Mutating a minibinder against RNA polymerase subunit sigma-70

The target was RNA polymerase subunit sigma-70 from Bacteroidota, possibly just one domain of it.

Target sequence: MIENGLKKRFLELVNQHKVIIHKISRIYGDTPEDREDLFQEILLNLWKGYPSFRGESKFSTWLYRITLNTCITLYRKKSRSPKTDSISDQHRVIPDDINIVGNGEELRLLYSAIDKLDKLEKAIIILYLEEKSYEEIAEIVGITPNHTGVKISRIREKLRKYFKNENT

Starting binder: MSLLERLREKLRTGFDVEELMDFALHNAVISALENPDEDPDEAARRMIDEIRENFEDLDEEDIEEAAEEFKRAYRRRVRRLR

Predicted complex (target, then binder):
């Protein structure tokens, strides 16, 4: 039997961060089944690594690294069946200054935009939106801070083009 | 507010119904491992409190559905542990 104290402490720490784990799982997972598989694999990988976590970084930084690496490793391409390629599901072109969008539509647009990014770009923009510094992002993703800045600039341009195309 | 600031805010506070159901199921896994002897109704109330902290403009019917899904999953998980 695993010592309940170590397991309990682990679950308390994971519980403090579970919202971001759910959000990351939504971004990388296509179906509810994919997201459940991701969540369970993330928990397993976090647990496997927890006894060896030495506190050389913040727990949240370590958690992000394991979570994103798990998702990137298990990432499945969506080339077989685009979610919304039906013309009837494409809403009318919405002008920039007209807001017919409810709260759920704005979130759907965000997820659609992030979906266009590759798996590494997804990780970088998630961390950026979570207000991680370029240095933190570089450490988590395994690139240099200079490369992080370049990639963020290119991601911003991709997102700007995506939202412009959605409005025309 | 800039595009990225709007997206940041939406990512933090927005959940769709699909995420709400995922959150309930994932919470049930964590809750069963953490507190296997808890009254399922009490565990569900704690989850509802967390949902309200993370969601805006919540539909009460969706919250009730999430609570019921949580309790079913929690009971299944606790039974497996015992």
């Amino acid at each position: 039997m695993i010592e309940n104290g170590l397991k309990k402490r682990f679950l308390e720490l994971v519980n403090q961060h579970k919202v971001i784990i759910h959000k990351i799982s939504r971004i990388y997972g296509d179906t509810p089944e994919d997201r459940e598989d991701l969540f369970q694999e993330i928990l397993l990988n976090l647990w496997k690594g927890y006894p060896s976590f030495r506190g050389e970084s913040k727990f949240s930084t370590w958690l992000y690294r394991i979570t994103l690496n798990t998702c990137i490793t298990l990432y499945r391409k969506k080339s077989r069946s685009p979610k919304t390629d039906s013309i009837s599901d494409q809403h009318r072109v919405i002008p920039d200054d007209i807001n017919i969008v409810g709260n759920g539509e704005e979130l759907r647009l965000l997820y659609s935009a992030i979906d266009k990014l590759d798996k590494l770009e997804k990780a970088i923009i998630i961390l950026y939106l979570e207000e991680k510094s370029y240095e933190e992002i570089a450490e988590i993703v395994g690139i240099t801070p200079n490369h992080t800045g370049v990639k963020i600039s290119r991601i911003r341009e991709k997102l700007r083009k995506y939202f412009k195309n959605e409005n025309t | 507010m800039s595009l990225l600031e709007r997206l940041r805010e939406k990512l933090r506070t927005g959940f769709d119904v699909e995420e709400l159901m995922d959150f309930a199921l994932h919470n049930a896994v964590i809750s069963a491992l953490e507190n296997p002897d808890e009254d399922p109704d009490e565990a569900a109330r704690r989850m509802i409190d967390e949902i309200r902290e993370n969601f805006e403009d919540l539909d009460e019917e969706d919250i009730e559905e999430a609570a019921e899904e949580f309790k079913r999953a929690y009971r299944r998980r606790v039974r497996r542990l015992r």

Nothing here was measured: every structure and every effect on binding came from a prediction model.

1. Per the model, R12N with E19Q probably impaired recognition of the target severely, and the starting design remained the running best. Binder R12, on helix 1, had formed a salt bridge with target E131. Binder E19, on helix 2, had paired with target K23, hydrogen-bonded to Y111 and rested against R26. The variant could not be placed reliably. Amides can hydrogen-bond but carry no charge, so losing either salt bridge, or both, was a plausible cause.

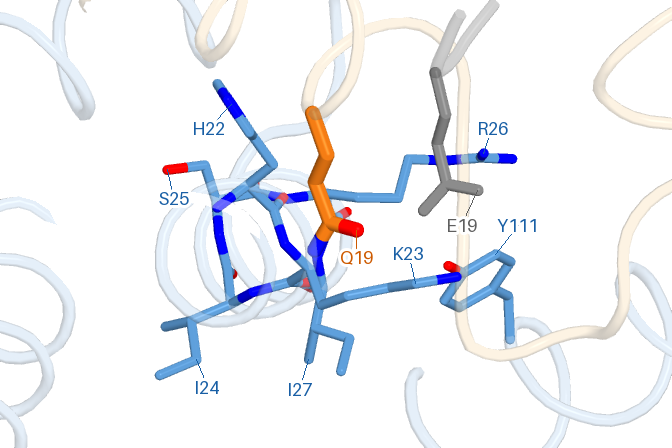
E19Q near target H22, K23, R26 and Y111, overlaid on the earlier pose, with the old side chain gray, the new one orange and target residues blue. Each close-up shows one of several predicted models, with close polar atoms joined by dashes; only those that persist from model to model count as bonds in the text.

2. The G14D/D16W/N27E variant was predicted to bind less tightly than the running best and was dropped. In the binder's first loop, W16 reached target G104 and R108, while D14 only grazed L107. On helix 2, E27 turned a hydrogen bond with target K18 into a salt bridge, but binder F23 lost contact with target K18 and H22. That loss, or reduced loop flexibility without the glycine, may have outweighed the gains.

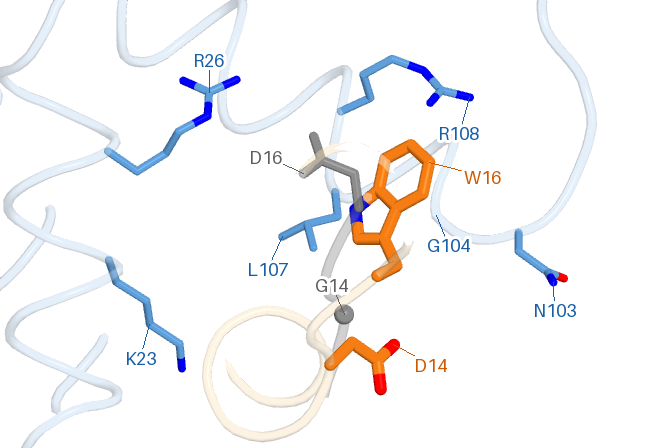
D16W and G14D with target K23, R26, G104, L107 and R108.

3. Computationally, the binder carrying R8E, F15Q and N54D bound unfavorably compared with the running best. Binder R8 had hydrogen-bonded to the backbone of target L129 and touched E131. Glutamate found a salt bridge with target R156 instead, but it cannot donate that hydrogen bond, which may have been the cost. Binder position 15 stayed at the fringe, and 54 had no lasting target contact either way.

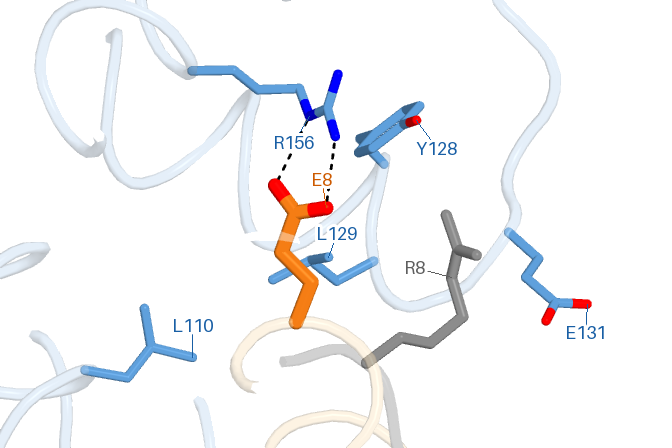
R8E with target Y128, L129, E131 and R156.

4. In our computational screen, E19M, N27H and E34R together were predicted to weaken binding sharply. No dependable complex emerged. The original binder residues, all on helix 2, had engaged target K23 and Y111 (E19), K18 (N27) and L11 (E34). Methionine cannot replace a carboxylate's salt bridge, so position 19 was again a suspect, though the other mutations could have contributed.

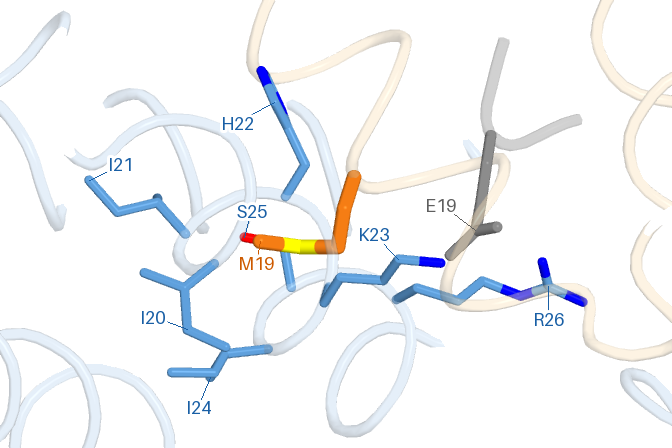
E19M beside target H22, K23 and R26, overlaid on the earlier pose.

5. The model suggested that H26R, N54L and R79E greatly impaired recognition, and it left the binding mode unresolved. Of the replaced binder residues, only H26 had held steady contacts, hydrogen-bonding to target H22 and lying against F39. A long, positive arginine may have fitted poorly there, close to target R35. The other mutations could also have acted through the binder's own fold.

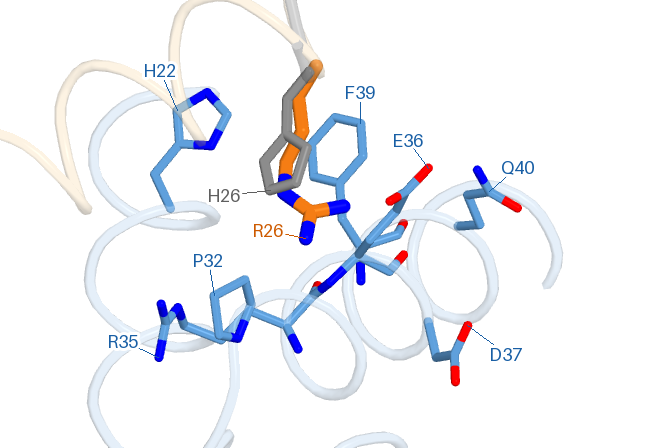
H26R near target H22, R35 and F39, overlaid on the earlier pose.

6. The F15Y/E18D/I30M variant was predicted to bind about as tightly as the running best and was not kept. Binder M30 gave up target K18 but stayed against F39 and reached V14, N15 and L43. The shorter D18 lost the salt bridge to target R35, and Y15 remained peripheral. Either that salt bridge mattered little or the wider methionine contact made up for it.

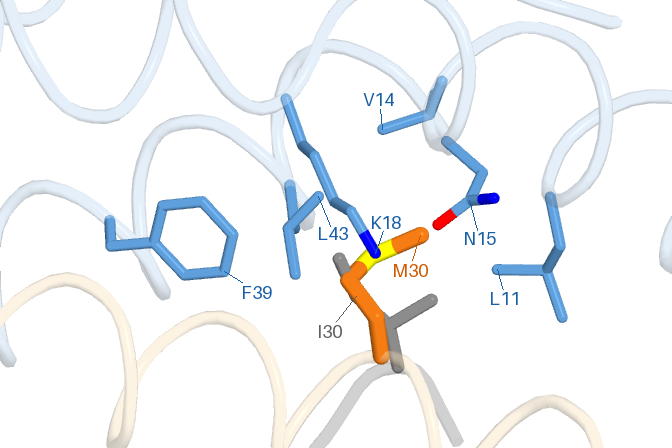
I30M with target V14, N15, K18, F39 and L43.

7. In the calculations, the binder carrying L7I, E19P and L33M bound far less favorably than the running best. It had no credible placement. Binder L7 had sat against target L110 and F163, and binder L33 against target L11; both replacements stayed hydrophobic. Proline looked the likeliest culprit, since it removed the charge at 19 and tends to disrupt helices.

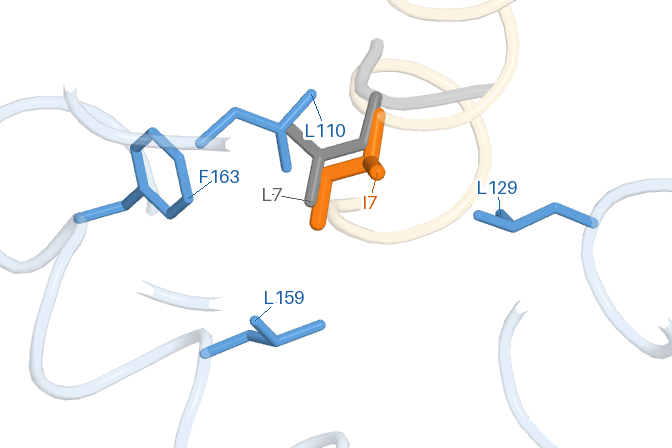
L7I with target L110, L129, L159 and F163.

8. D16T, E18A and E50A were predicted to weaken binding drastically. Binder E18 had paired with target R35, and E50, on helix 3, with target K18, while D16 lay loosely near target R26. The model could not settle on a complex. Stripping three acidic groups from beside this basic surface probably cost electrostatic attraction, although variant 6 had tolerated losing the R35 pairing at position 18.

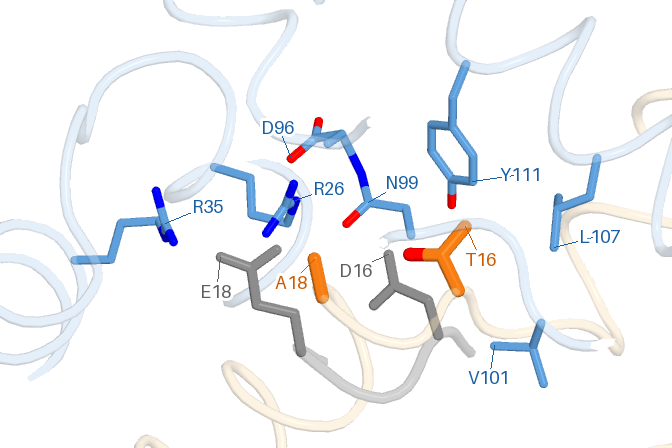
D16T and E18A with target R26, R35 and L107.

9. Per the model, R8N, K10D and L11A probably did major damage to recognition. These helix 1 mutations shortened the arginine that reached the backbone of target L129, put an acid where lysine had paired with target E106, and removed most of a leucine resting on target L110 and L129. Any of these could explain why no trustworthy arrangement was found.

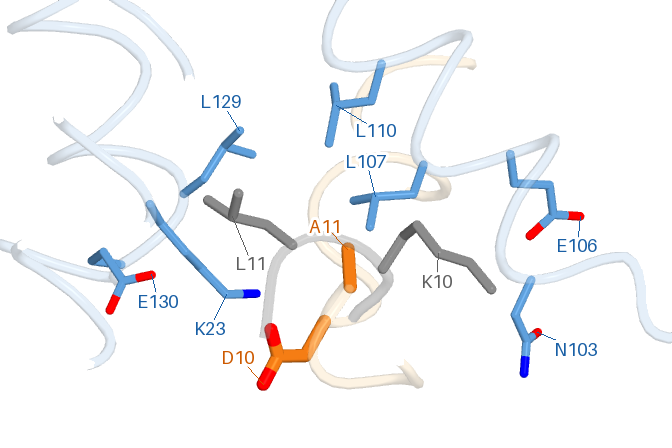
L11A and K10D with target E106, L107, L110 and L129.

10. The F23Y/N27S variant was predicted to bind more tightly and became the running best. Binder Y23 kept the phenylalanine's contacts with target K18, V19 and H22. The smaller S27 still hydrogen-bonded to target K18, with less packing, and binder F55 now met target V19. Helix 2 may have seated a little differently, but such similar contacts did not clearly explain the gain.

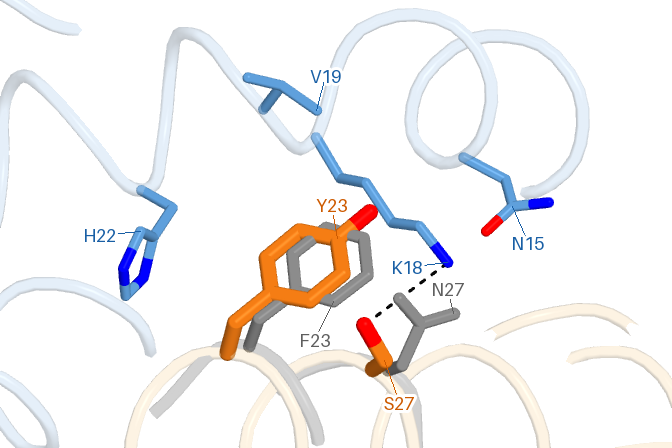
F23Y and N27S with target N15, K18, V19 and H22.

11. Computationally, adding K10M, D22E and D59E made the binder bind more favorably than the running best, and all three were carried forward. Binder K10 had made polar contacts with target N103 and E106. Methionine instead lay against target L107, L110 and Y111, a greasy patch that should suit an uncharged, flexible chain. Binder E22 kept the salt bridge with target R35 and reached P32, while E59 stayed clear of the target. Binder E19 also gained a hydrogen bond to target H22. Hydrophobic burial at 10 was an appealing explanation, but it was not tested alone.

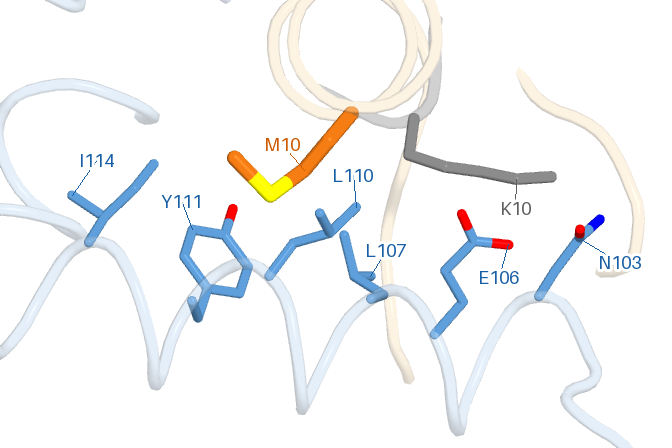
K10M with target N103, E106, L107, L110 and Y111.

12. In the screen, L4G with L7W was predicted to weaken binding heavily, leaving no reliable docking. Binder L4 had covered target Y128 and R156, and binder L7 had fitted against target L110, I114 and L129. Glycine removed a side chain and is a poor helix former, while tryptophan may have been too large for the neighboring site.

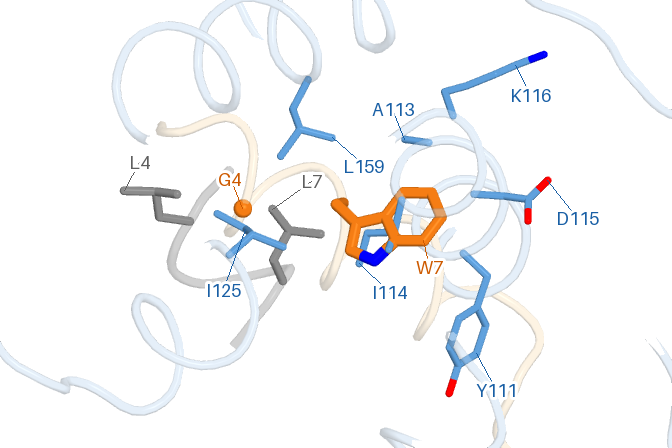
L7W and L4G near target Y111, I114 and L159, overlaid on the earlier pose.

13. According to the model, L11F, V29L and E34Q probably enhanced recognition, and this variant took over as the running best. Binder L11 had been touching just target L129. Phenylalanine spread across target I20, K23, I27, L110, L129 and E130, and its backbone hydrogen-bonded to K23. On helix 2, L29 reached target F39, Q40 and L43, where valine had hardly made contact, and Q34 added target N15 while keeping L11. Larger hydrophobic side chains seemed to fill spare room on both helices, though their shares could not be separated.

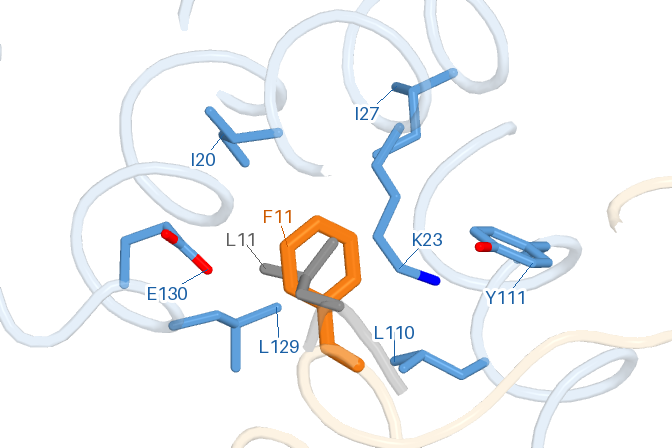
L11F with target I20, K23, I27, L110, L129 and E130.

14. The R6E/F11L/D16T variant was predicted to bind far less tightly than the running best. It adopted a different pose, with binder E6 forming a salt bridge to target R26, previously the partner of binder D16. Neither L11 nor T16 kept a stable target contact. Leucine at 11 had supported the original pose in earlier designs, so the relocated negative charge may have mattered along with the lost ring.

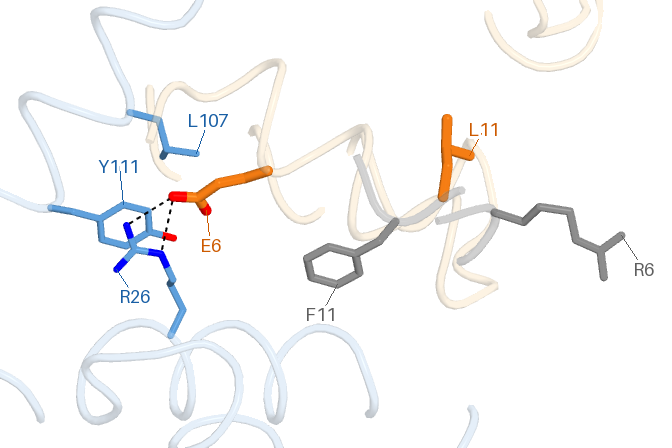
F11L and R6E with target R26, L107 and Y111, with the old binder overlaid on the new pose.

15. Computationally, the binder carrying L3I and S27A bound comparably to the running best, which was retained. Binder I3 left target R160 and only brushed I98 and F163. Binder A27 sat against target K18, which serine by then scarcely reached, and binder D57 lost its hydrogen bond to target N103. Both mutated positions appeared tolerant of conservative changes, with no evident need for a hydroxyl at 27.

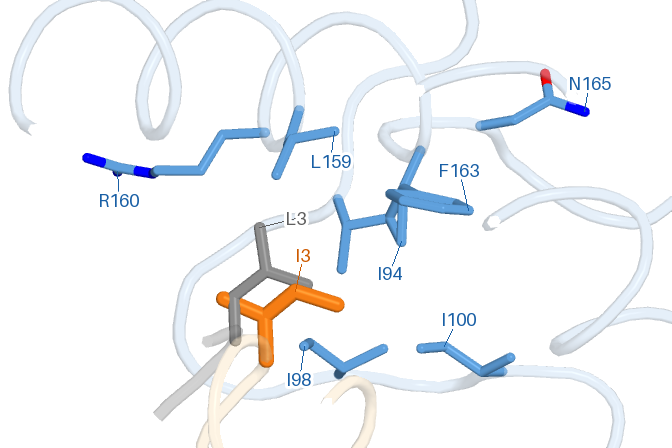
L3I with target I98, R160 and F163.

16. F11M, L29S and I30F were predicted to weaken binding and were not adopted. Binder M11 held on to target K23 and I27 but lost the rest of the phenylalanine's site, including L110 and L129. The small, polar S29 withdrew from target F39 and L43. Binder F30 picked up target L11 and L43 while losing F39. Thinner packing at 11 and 29 was a reasonable reading, consistent with variant 13.

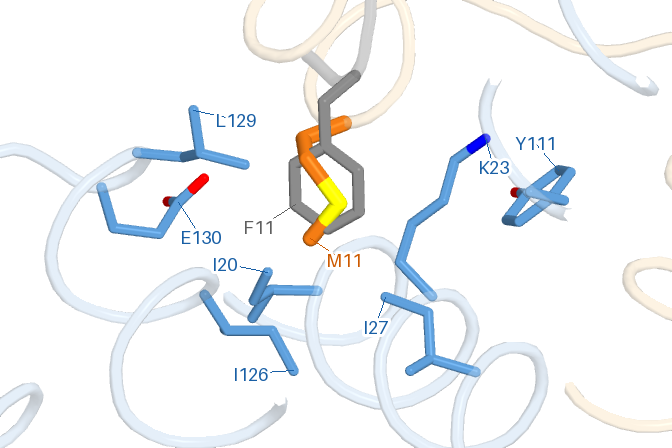
F11M with target I20, K23, I27, L129 and E130.

17. Per the model, L4A, E19F and S27N probably impaired recognition badly. Binder F19 still lay against target H22 and R26, but the salt bridge to K23 and the hydrogen bond to Y111 were gone. Binder A4 fell almost out of reach of target Y128. N27, the starting residue, regained its hydrogen bond to target K18, so positions 19 and 4 were the stronger suspects. Aromatic bulk apparently could not stand in for the glutamate's polar contacts.

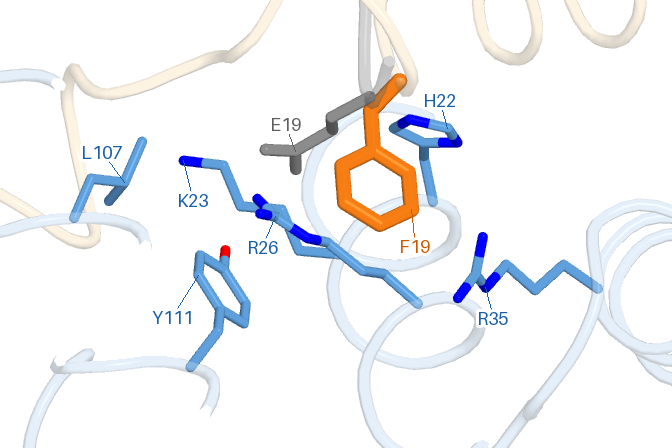
E19F with target H22, K23, R26 and Y111.

18. The L4V/R6N/R12A variant was predicted to bind much less tightly than the running best, and its position on the target was uncertain. Binder L4 had rested on target Y128 and R12 had paired with target E131, whereas R6 had been marginal. Valine is shorter and less helix-friendly than leucine, and alanine cannot form a salt bridge. This echoed the earlier losses involving positions 4 and 12 without distinguishing between them.

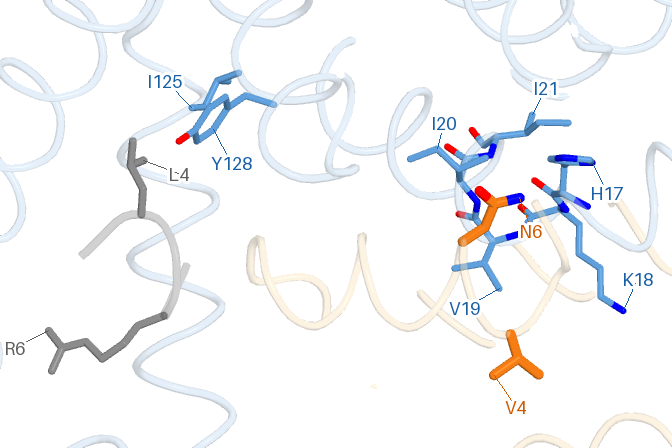
R6N and L4V near target V19, I20 and Y128, overlaid on the earlier pose.

The best design overall was variant 13, which carried K10M, L11F, D22E, F23Y, N27S, V29L, E34Q and D59E. It was predicted to bind far better than the start, with a confidently modelled interface.

Final binder: MSLLERLREMFRTGFDVEELMEYALHSALISALQNPDEDPDEAARRMIDEIRENFEDLEEEDIEEAAEEFKRAYRRRVRRLR

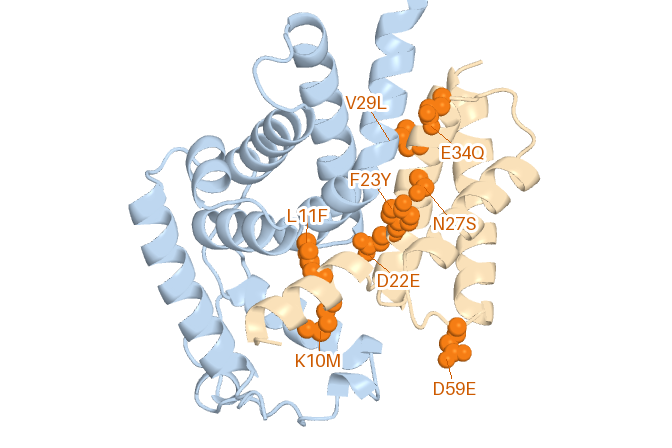
The whole final complex, with the target pale blue, the binder pale orange and side chains that differ from the start as orange spheres.

Since mutations always came in groups, the preferences at single positions are inferences. On binder helix 1, the predictions favored a hydrophobic face: leucine at 4 against target Y128, leucine at 7 against L110 and F163, methionine at 10 by L107, and phenylalanine at 11 between I27, L110 and L129. Alongside it they favored arginines at binder 8 and 12, for the target's backbone at 128–129 and for E131.

Facing the target's basic residues, they favored acids: binder E19 for target K23 and Y111, D16 for R26, E22 for R35 and E50 for K18. The rest of binder helix 2 did best with tyrosine at 23 over target V19 and H22, histidine at 26 by H22 and F39, and medium-sized hydrophobic residues at 29 and 30 around F39 and L43. Binder positions 3 and 27 looked more forgiving.

The predictions argued against replacing binder E19, R12 or L4, since every variant that did so fared far worse. They also disfavored shrinking the side chains at 11 and 29, removing several acids at once, and putting proline or glycine into the contact helices.